An arginine, able to offer a charge, hydrogen bonds and a long flank for packing, sat in the loop beyond the last strand of the target, an HMA domain-containing protein from Tumebacillus. The binder was an antibody Fv.

Target sequence: MATGKFILQGMKGEDDAKRVDETLRGVWGIQDVNLHVEKAEVNFRYDERAASYQDLKQALIDQGFGVVEGRMSDGQRL

Starting Fv: VH: EVKLVESGPELKKPGETVKISCKASGFTFTDYVMNWVKQAPGKGLKWMGWIDAENGETTYADDFKGRFAFSLETSASTAYLQINNLKNEDTATYFCARAEEPGAPMDYWGQGTTLTVSS VL: DIVMTQAPATLSVTPGDRVSLSCRASQSVLKRLYWYQQKSHESPRLLLKYADESISGIPSRFSGSGSGSDFTLTINSVEPEDVGMYYCQNDFDIPPTFGGGTKLEIK

Co-folded model of the target and the binder:
């Protein structure tokens, strides 16, 4: 299991938020998706044996979003 | 306590090179991103780019692609800004500013390094 | 690039006044908007993040509001030490961009 964070560019409203959520949840191996619409951020967990971080990023790019790779500094224990 | 201490004022001539340092303390340097911000005399703030202290990856604003280079000395918790082939318009105060990640707010700033470029 | 427009350019006030500083973005930045204070001969300091979230160590008289493209920094009761420049900044897109600033001064 791996975690990731994207900062999304081009997200204009609630319809785009739904598209982001649906796009990530449609990737084989996605486990959790937590979208922070007002901050244009999405946190996720995935099975790296099924999908790569780059696969998830590309899925959003294919939907027309700009994607900045965030860092899950989750404030814990790293 | 989190601190960013920049190197002292610089007086240079056009065509010369300058290297400004930003020494970090009070936090794990490699967990953060270091931004560089330019402020020309009497002007506002202009983002120059960042360097990710975790992996050394850089991003430059378009106006700062070319003569400007960010680097790190991780063992010294220090970020560097080098400006080659100095021009009069490079006269400014240069700030380093830390952020938790790319695209995060700049929560701690250095005191600024004043650079004067004149003939 | 996203253009950040601040108004007024200069604001002259009396201590104790409630003041509001405007920041407008050329497109929606959602809540990816930050406020900084820069006193004379000092570096900027972060006042508020994500438009309205407080920062530890910043006086409670500073508050923010707005989302999308219109944002306001409010100083509930201005104190003499609040003199300086105030900048808004977005990081919704690359490059992050700052507004031109509002100068706050005491009459």
């Amino acid at each position: 299991m791996a975690t990731g964070k994207f900062i999304l560019q081009g997200m204009k409203g609630e319809d785009d938020a739904k598209r982001v959520d649906e796009t990530l949840r449609g990737v084989w191996g996605i486990q959790d998706v937590n979208l922070h619409v007002e901050k244009a951020e999405v946190n996720f967990r995935y099975d790296e044996r099924a999908a790569s971080y780059q696969d998830l990023k590309q899925a959003l790019i294919d939907q027309g979003f700009g994607v900045v790779e965030g860092r899950m500094s989750d404030g814990q224990r790293l | 306590e989190v601190k960013l201490v920049e190197s002292g004022p610089e007086l240079k001539k056009p065509g010369e090179t300058v290297k400004i340092s930003c020494k970090a303390s009070g936090f794990t340097f490699t967990d953060y991103v270091m931004n560089w911000v330019k402020q020309a005399p009497g002007k506002g703030l202009k983002w120059m780019g960042w360097i990710d202290a975790e992996n050394g990856e850089t991003t430059y604003a378009d106006d700062f692609k070319g003569r400007f280079a960010f680097s790190l000395e991780t063992s010294a918790s220090t970020a560097y800004l080098q400006i080659n082939n100095l021009k009069n318009e490079d006269t400014a105060t240069y700030f380093c500013a830390r952020a938790e990640e790319p695209g995060a707010p700049m929560d701690y700033w250095g005191q600024g390094t004043t650079l004067t470029v004149s003939s | 690039d996203i253009v950040m427009t601040q108004a007024p350019a200069t604001l002259s006030v009396t201590p104790g006044d409630r003041v509001s500083l405007s920041c407008r973005a050329s497109q929606s930045v959602l809540k990816r908007l930050y406020w900084y204070q820069q006193k004379s001969h000092e570096s900027p300091r972060l006042l508020l993040k994500y438009a309205d979230e407080s920062i530890s160590g910043i006086p409670s008289r500073f508050s923010g509001s707005g989302s999308g493209s219109d944002f306001t920094l409010t100083i509930n009761s201005v104190e003499p030490e609040d003199v300086g420049m105030y900048y808004c900044q977005n990081d919704f897109d690359i490059p992050p961009t700052f507004g031109g600033g509002t100068k706050l001064e005491i009459k």

Residues are numbered sequentially along each chain; H: and L: mark the antibody's heavy and light chains, and target residues carry no prefix. All structures and binding effects here came from computation, not measurement. The starting Fv, which had no reliable modelled pose, was the first running best.

With L:R32S, in CDR-L1, the binder appeared in the prediction to bind less tightly. A long cation gave way to a small hydroxyl, but neither version docked convincingly, so no contact explained the decline.

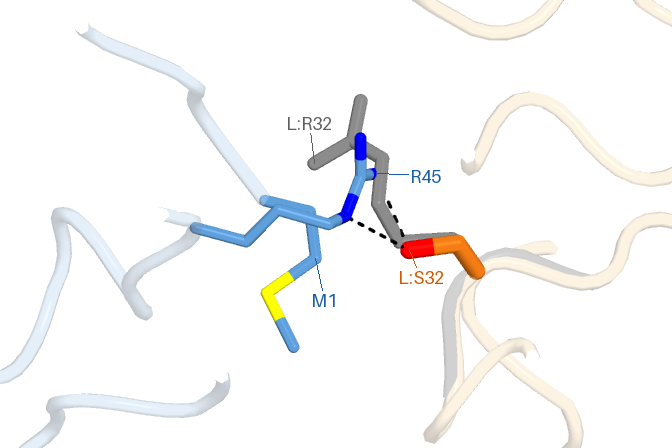
L:R32S near target M1 and R45, with the old binder laid onto the new pose, the old side chain gray, the new one orange and target residues blue. These views use one predicted model apiece and draw its polar contacts as dashes; the text follows the consensus of the predictions, so the two can differ.

Swapping in H:Y32R/L:Y50F/L:D93Y was predicted to leave a weaker binder. The replacements, in CDR-H1, CDR-L2 and CDR-L3, added a positive charge and removed a negative one. The pose remained undefined, and the starting Fv was kept.

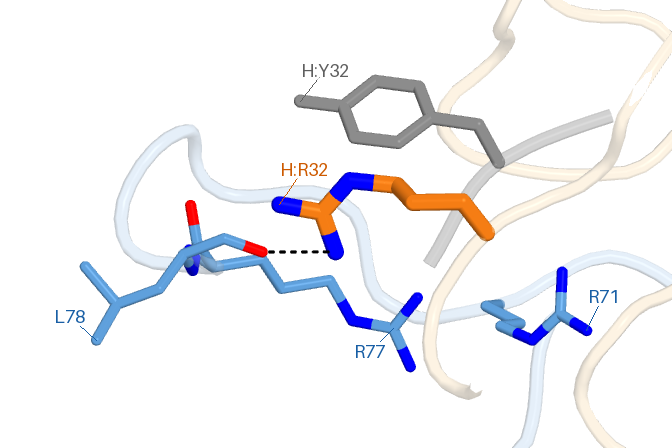
H:Y32R with target R71, R77 and L78.

As far as predicted binding went, H:E100W in CDR-H3 was beneficial. A credible pose emerged, in which the tryptophan packed against R71 and S73 and hydrogen-bonded to R71 through both backbone and side chain. The broad indole probably gave this target loop a surface to settle against, which glutamate could not supply. This design became the running best.

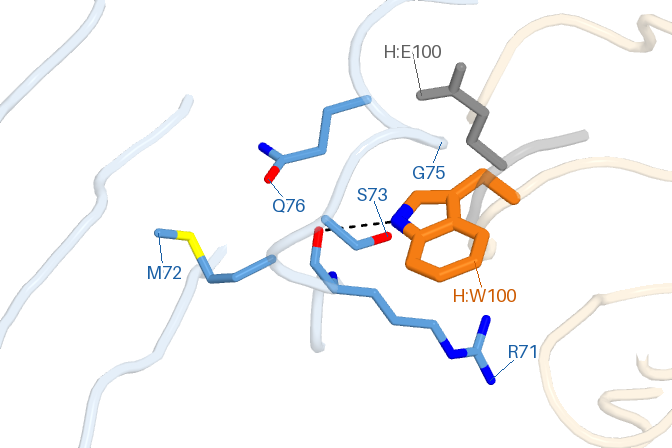
H:E100W with target R71, M72, S73, G75 and Q76.

H:G103L, also in CDR-H3, gave what was likely a far better binder than the running best. Glycine had made no lasting contact, whereas leucine rested on I7 and V68, both in target strands. Covering this hydrophobic pair plausibly outweighed the loss of packing between H:E101 and G70. The leucine was carried forward.

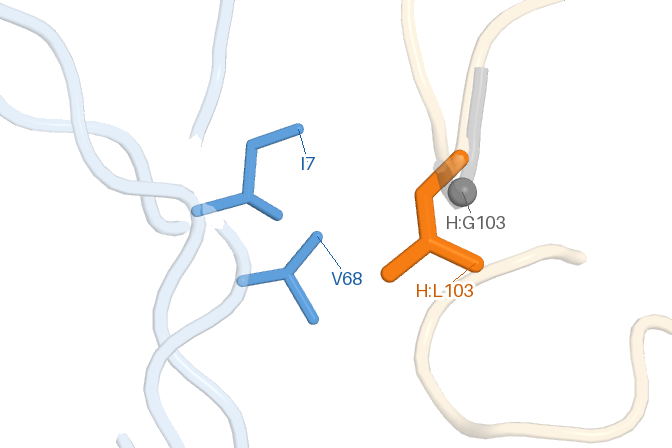
H:G103L with target I7 and V68.

With H:Y32Q/H:L103D/L:Y50R, the predicted affinity fell steeply, and the binder no longer docked reliably. H:Y32 had only grazed R71, but H:L103 had covered I7 and V68, and L:Y50 had lain against helical K39. A carboxylate on a hydrophobic patch and an arginine beside a lysine were both plausible culprits.

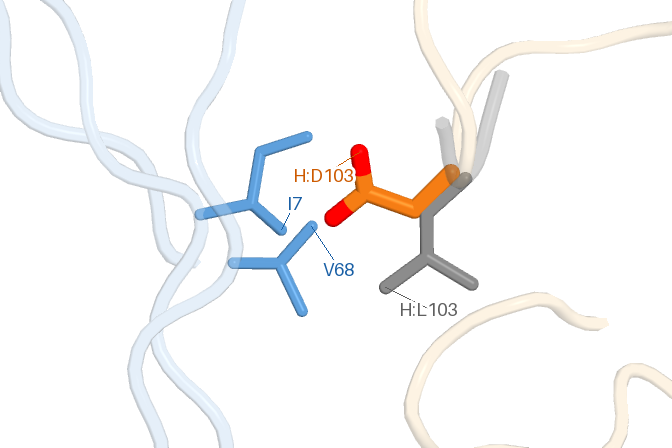
H:L103D with target I7 and V68, the variant laid onto the earlier design's pose.

With L:R32K, the modelled binder appeared to hold the target far less tightly. The arginine had packed on K39, hydrogen-bonded to its backbone and formed a salt bridge with E41. Lysine instead hydrogen-bonded to N34 in a shifted pose. Charge alone was evidently insufficient: the branched guanidinium could probably engage backbone and carboxylate together as a single amino group could not.

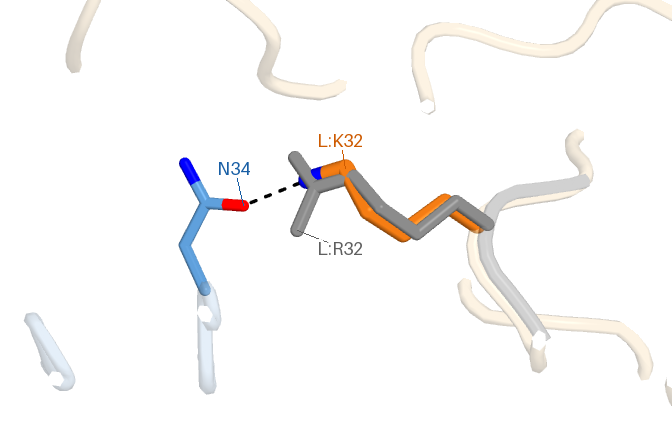
L:R32K with target N34, the old binder laid onto the new pose.

Swapping in H:D31E/H:Y32R/L:L30I left a weaker binder by prediction. Position H:31 kept its backbone hydrogen bond to R71, but the longer glutamate came near the like charge of D74. H:R32 merely brushed R71, as tyrosine had, and L:I30 added K39 to leucine's contacts with E38 and A40. Charge repulsion may have outweighed that extra packing.

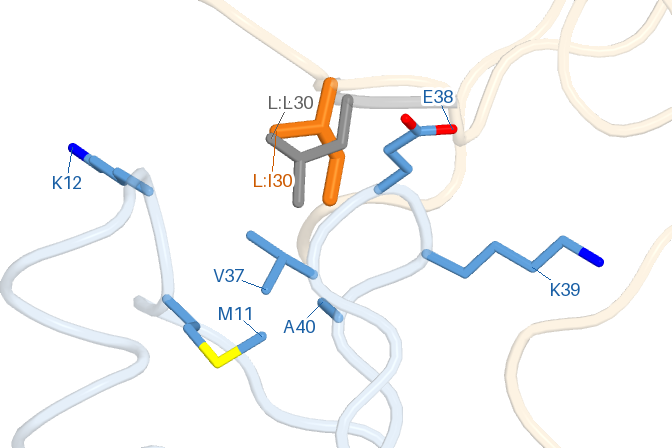
L:L30I with target M11, K12, V37, E38, K39 and A40.

For computed binding, H:D31K/H:P102Y/L:Y50D was strongly detrimental, and no dependable pose survived. Previously, the H:D31 backbone had bonded to R71, H:P102 had rested on V68 and L:Y50 on K39. The design put a cation near R71 and removed both a loop-stiffening proline and an aromatic ring, any of which might have mattered.

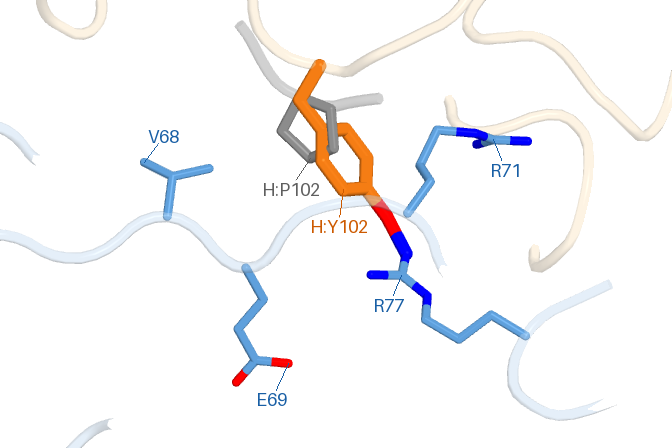
H:P102Y with target V68, E69, R71 and R77.

H:D31Q/H:Y32T/L:L30D made a likely much poorer binder than the running best. H:Q31 and H:T32 both bonded to R71 through their backbones, but L:D30 kept A40 and lost E38, perhaps repelled by it. The pose shifted, taking H:W100 off R71 and S73, and H:E101 off I7. New packing by H:E101 on K5, H:P102 on R71 and L:R32 on I7 apparently did not compensate.

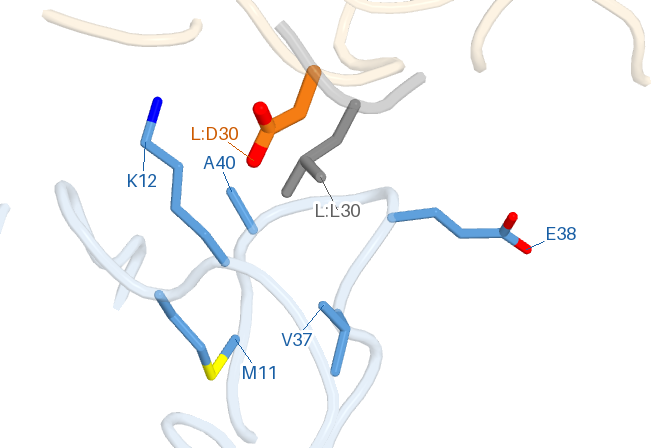
L:L30D with target M11, K12, V37, E38 and A40.

With H:E54W/H:E101D/L:D93Q, the computed affinity rose. In CDR-H2, tryptophan gave up a salt bridge to R71 but still packed against it. H:D101 retained the salt bridge to K5, the contact with I7 and the bond to the R71 backbone, while adding packing on G70 and no longer crowding acidic E41. L:Q93 only skimmed Q9, to which aspartate had hydrogen-bonded. Relief of repulsion was a plausible benefit, though no replacement was tested alone. All three entered the running best.

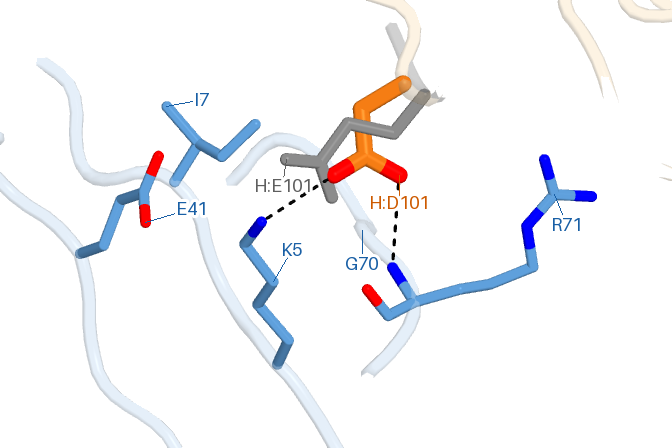
H:E101D with target K5, I7, E41, G70 and R71.

With H:D31E/L:Y50F/L:F92R, the binder appeared to bind more tightly in the model. H:E31 traded the backbone bond to R71 for a salt bridge with R77, and L:F50 stayed on K39 without the hydroxyl. In CDR-L3, L:R92 bonded to the backbones of L8 and M11, replacing a bond from its own backbone to Q9.

The heavy chain's contacts also rearranged: H:W100 left R71 and gained G75, H:Y32 met M72, and H:D101 lost I7 but bonded to the M72 backbone. All three replacements were kept. H:D31E and L:Y50F had each appeared in a losing design, a reminder that a combination's outcome need not describe its parts.

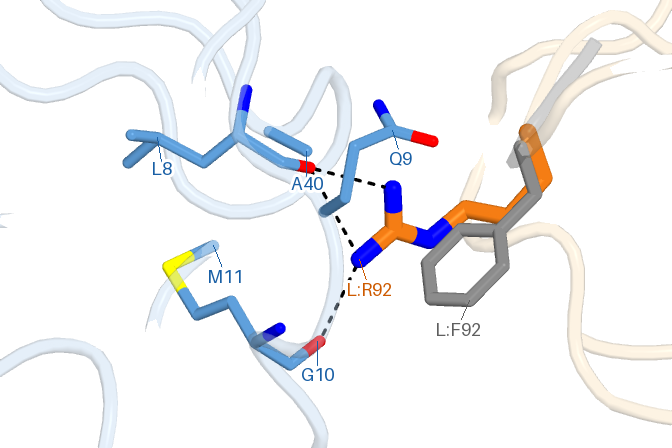
L:F92R with target L8, Q9, G10, M11 and A40.

Swapping in L:F50L was expected to leave a far weaker binder. Leucine still touched K39, yet H:Y32 and H:D101 lost their contacts with M72, and H:W100 exchanged G75 for R77. An aromatic face probably suited the lysine better and helped seat the whole Fv, although the local contact alone did not explain so large a loss.

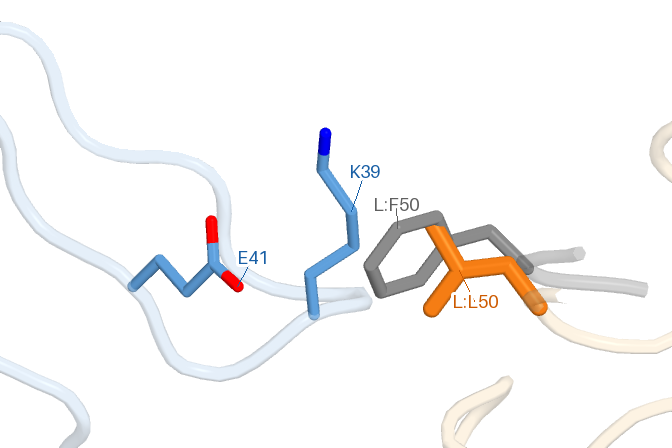
L:F50L with target K39 and E41.

As for predicted binding, L:L30I/L:K49P/L:R92S was detrimental. Proline removed the salt bridge from framework L:K49 to D74, and serine replaced arginine's bonds to L8 and M11 with a backbone-to-backbone bond to G10. L:I30 and L:S28 reached K12, and H:W100 reached R77, but H:W100 left D74 and G75, and the H:E31 bridge to R77 broke. The lost charge pairs may have counted for more than the gains.

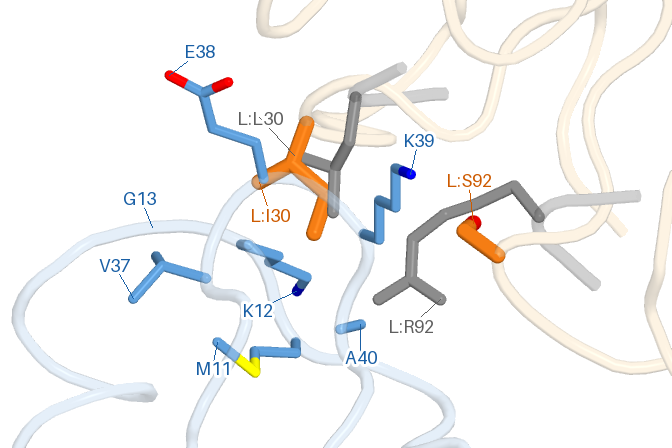
L:L30I and L:R92S with target M11, K12, G13, V37, E38, K39 and A40.

H:P102K/L:K31L/L:F50L yielded what was likely a far poorer binder than the running best. Each position kept its partner: V68, E38 and K39, respectively. Elsewhere, H:E31 lost its bridge to R77, H:Y32 left M72 and H:W54 left R71. Since L:F50L alone had been very costly, little could be concluded about the other two replacements.

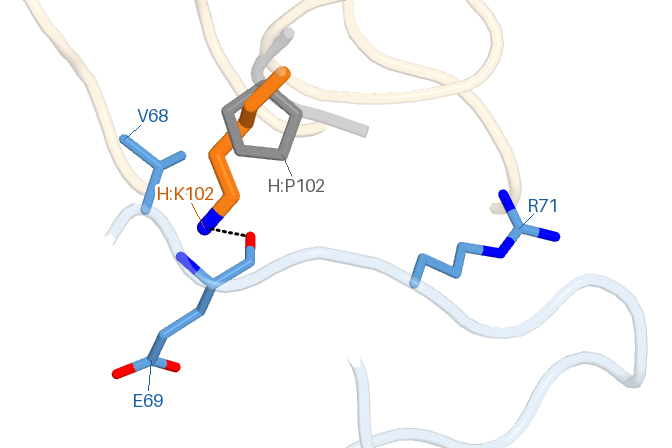
H:P102K with target V68, E69 and R71.

With L:L30K/L:K31E/L:R92L, the predicted affinity fell sharply. L:K30 gained packing and a hydrogen bond at M11. L:E31, however, set a negative charge beside E38 while preserving the backbone bond to it, and L:L92 only grazed L8, Q9 and A40, lacking arginine's hydrogen-bond donors. Both changes plausibly hurt. The heavy chain also lost its R77 bridge and packing on M72 and G75.

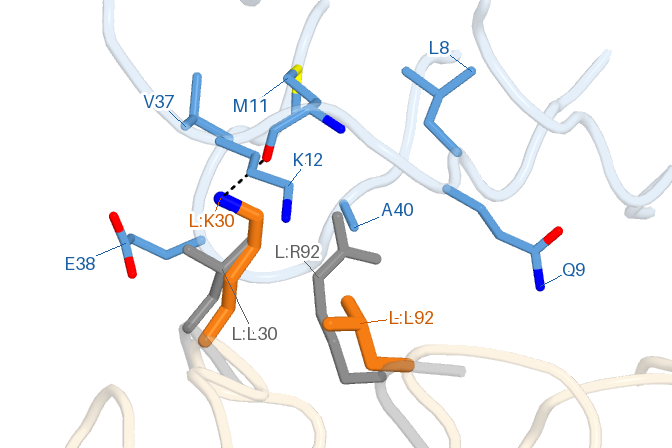
L:L30K and L:R92L with target L8, Q9, M11, K12, V37, E38 and A40.

With H:Y32L/H:D101R/L:R32K, the modelled binder appeared to bind far less tightly and had no trustworthy pose. The design removed the tyrosine on M72, reversed the charge that had paired with K5 beside R71, and repeated the lysine replacement that had been damaging by itself. Repulsion at H:101 probably compounded that damage.

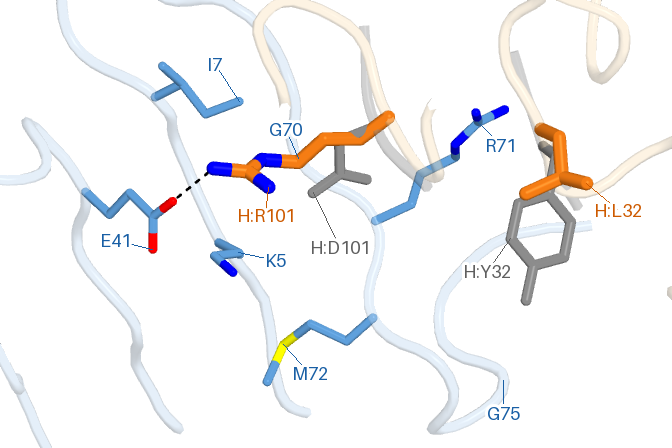
H:D101R and H:Y32L with target K5, I7, E41, G70, R71, M72 and G75.

The best design overall carried H:D31E/H:E54W/H:E100W/H:E101D/H:G103L and L:Y50F/L:F92R/L:D93Q. It had a confidently modelled interface and was predicted to bind far better than the starting Fv.

Final Fv: VH: EVKLVESGPELKKPGETVKISCKASGFTFTEYVMNWVKQAPGKGLKWMGWIDAWNGETTYADDFKGRFAFSLETSASTAYLQINNLKNEDTATYFCARAWDPLAPMDYWGQGTTLTVSS VL: DIVMTQAPATLSVTPGDRVSLSCRASQSVLKRLYWYQQKSHESPRLLLKFADESISGIPSRFSGSGSGSDFTLTINSVEPEDVGMYYCQNDRQIPPTFGGGTKLEIK

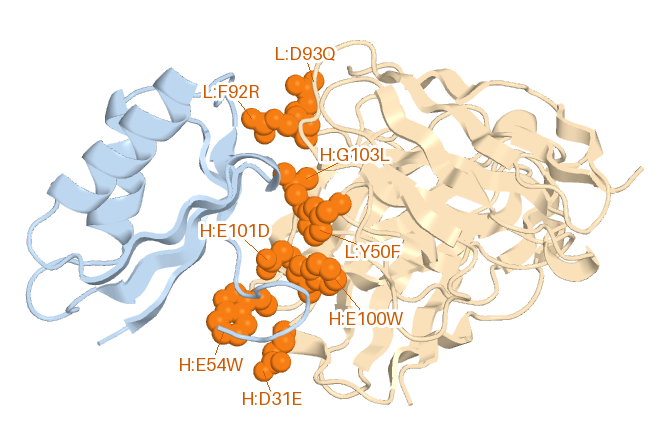
The final complex, with the target pale blue, the binder pale orange and side chains differing from the start as orange spheres.

The predictions favored four features most clearly, each supported by a single replacement: leucine at H:103 over I7 and V68, tryptophan at H:100 against the loop from R71 to G75, arginine at L:32 spanning the K39 backbone and E41, and an aromatic ring at L:50 against K39.

Support for the surrounding positions came from combined replacements or modelled contacts alone. The favored arrangement set acids at H:101, H:31 and H:52 against K5, R77 and R71, and lysine at L:49 against D74. H:W54 packed on R71, H:Y32 on M72, H:P102 on V68 and L:L30 on E38 and A40, while L:R92 donated hydrogen bonds to the backbone at L8 and M11.

The predictions disfavored lysine at L:32 and leucine at L:50, conservative as those replacements looked. Less certainly, they argued against charge on the I7 and V68 patch, acids beside E38, and cations facing K5 or K39.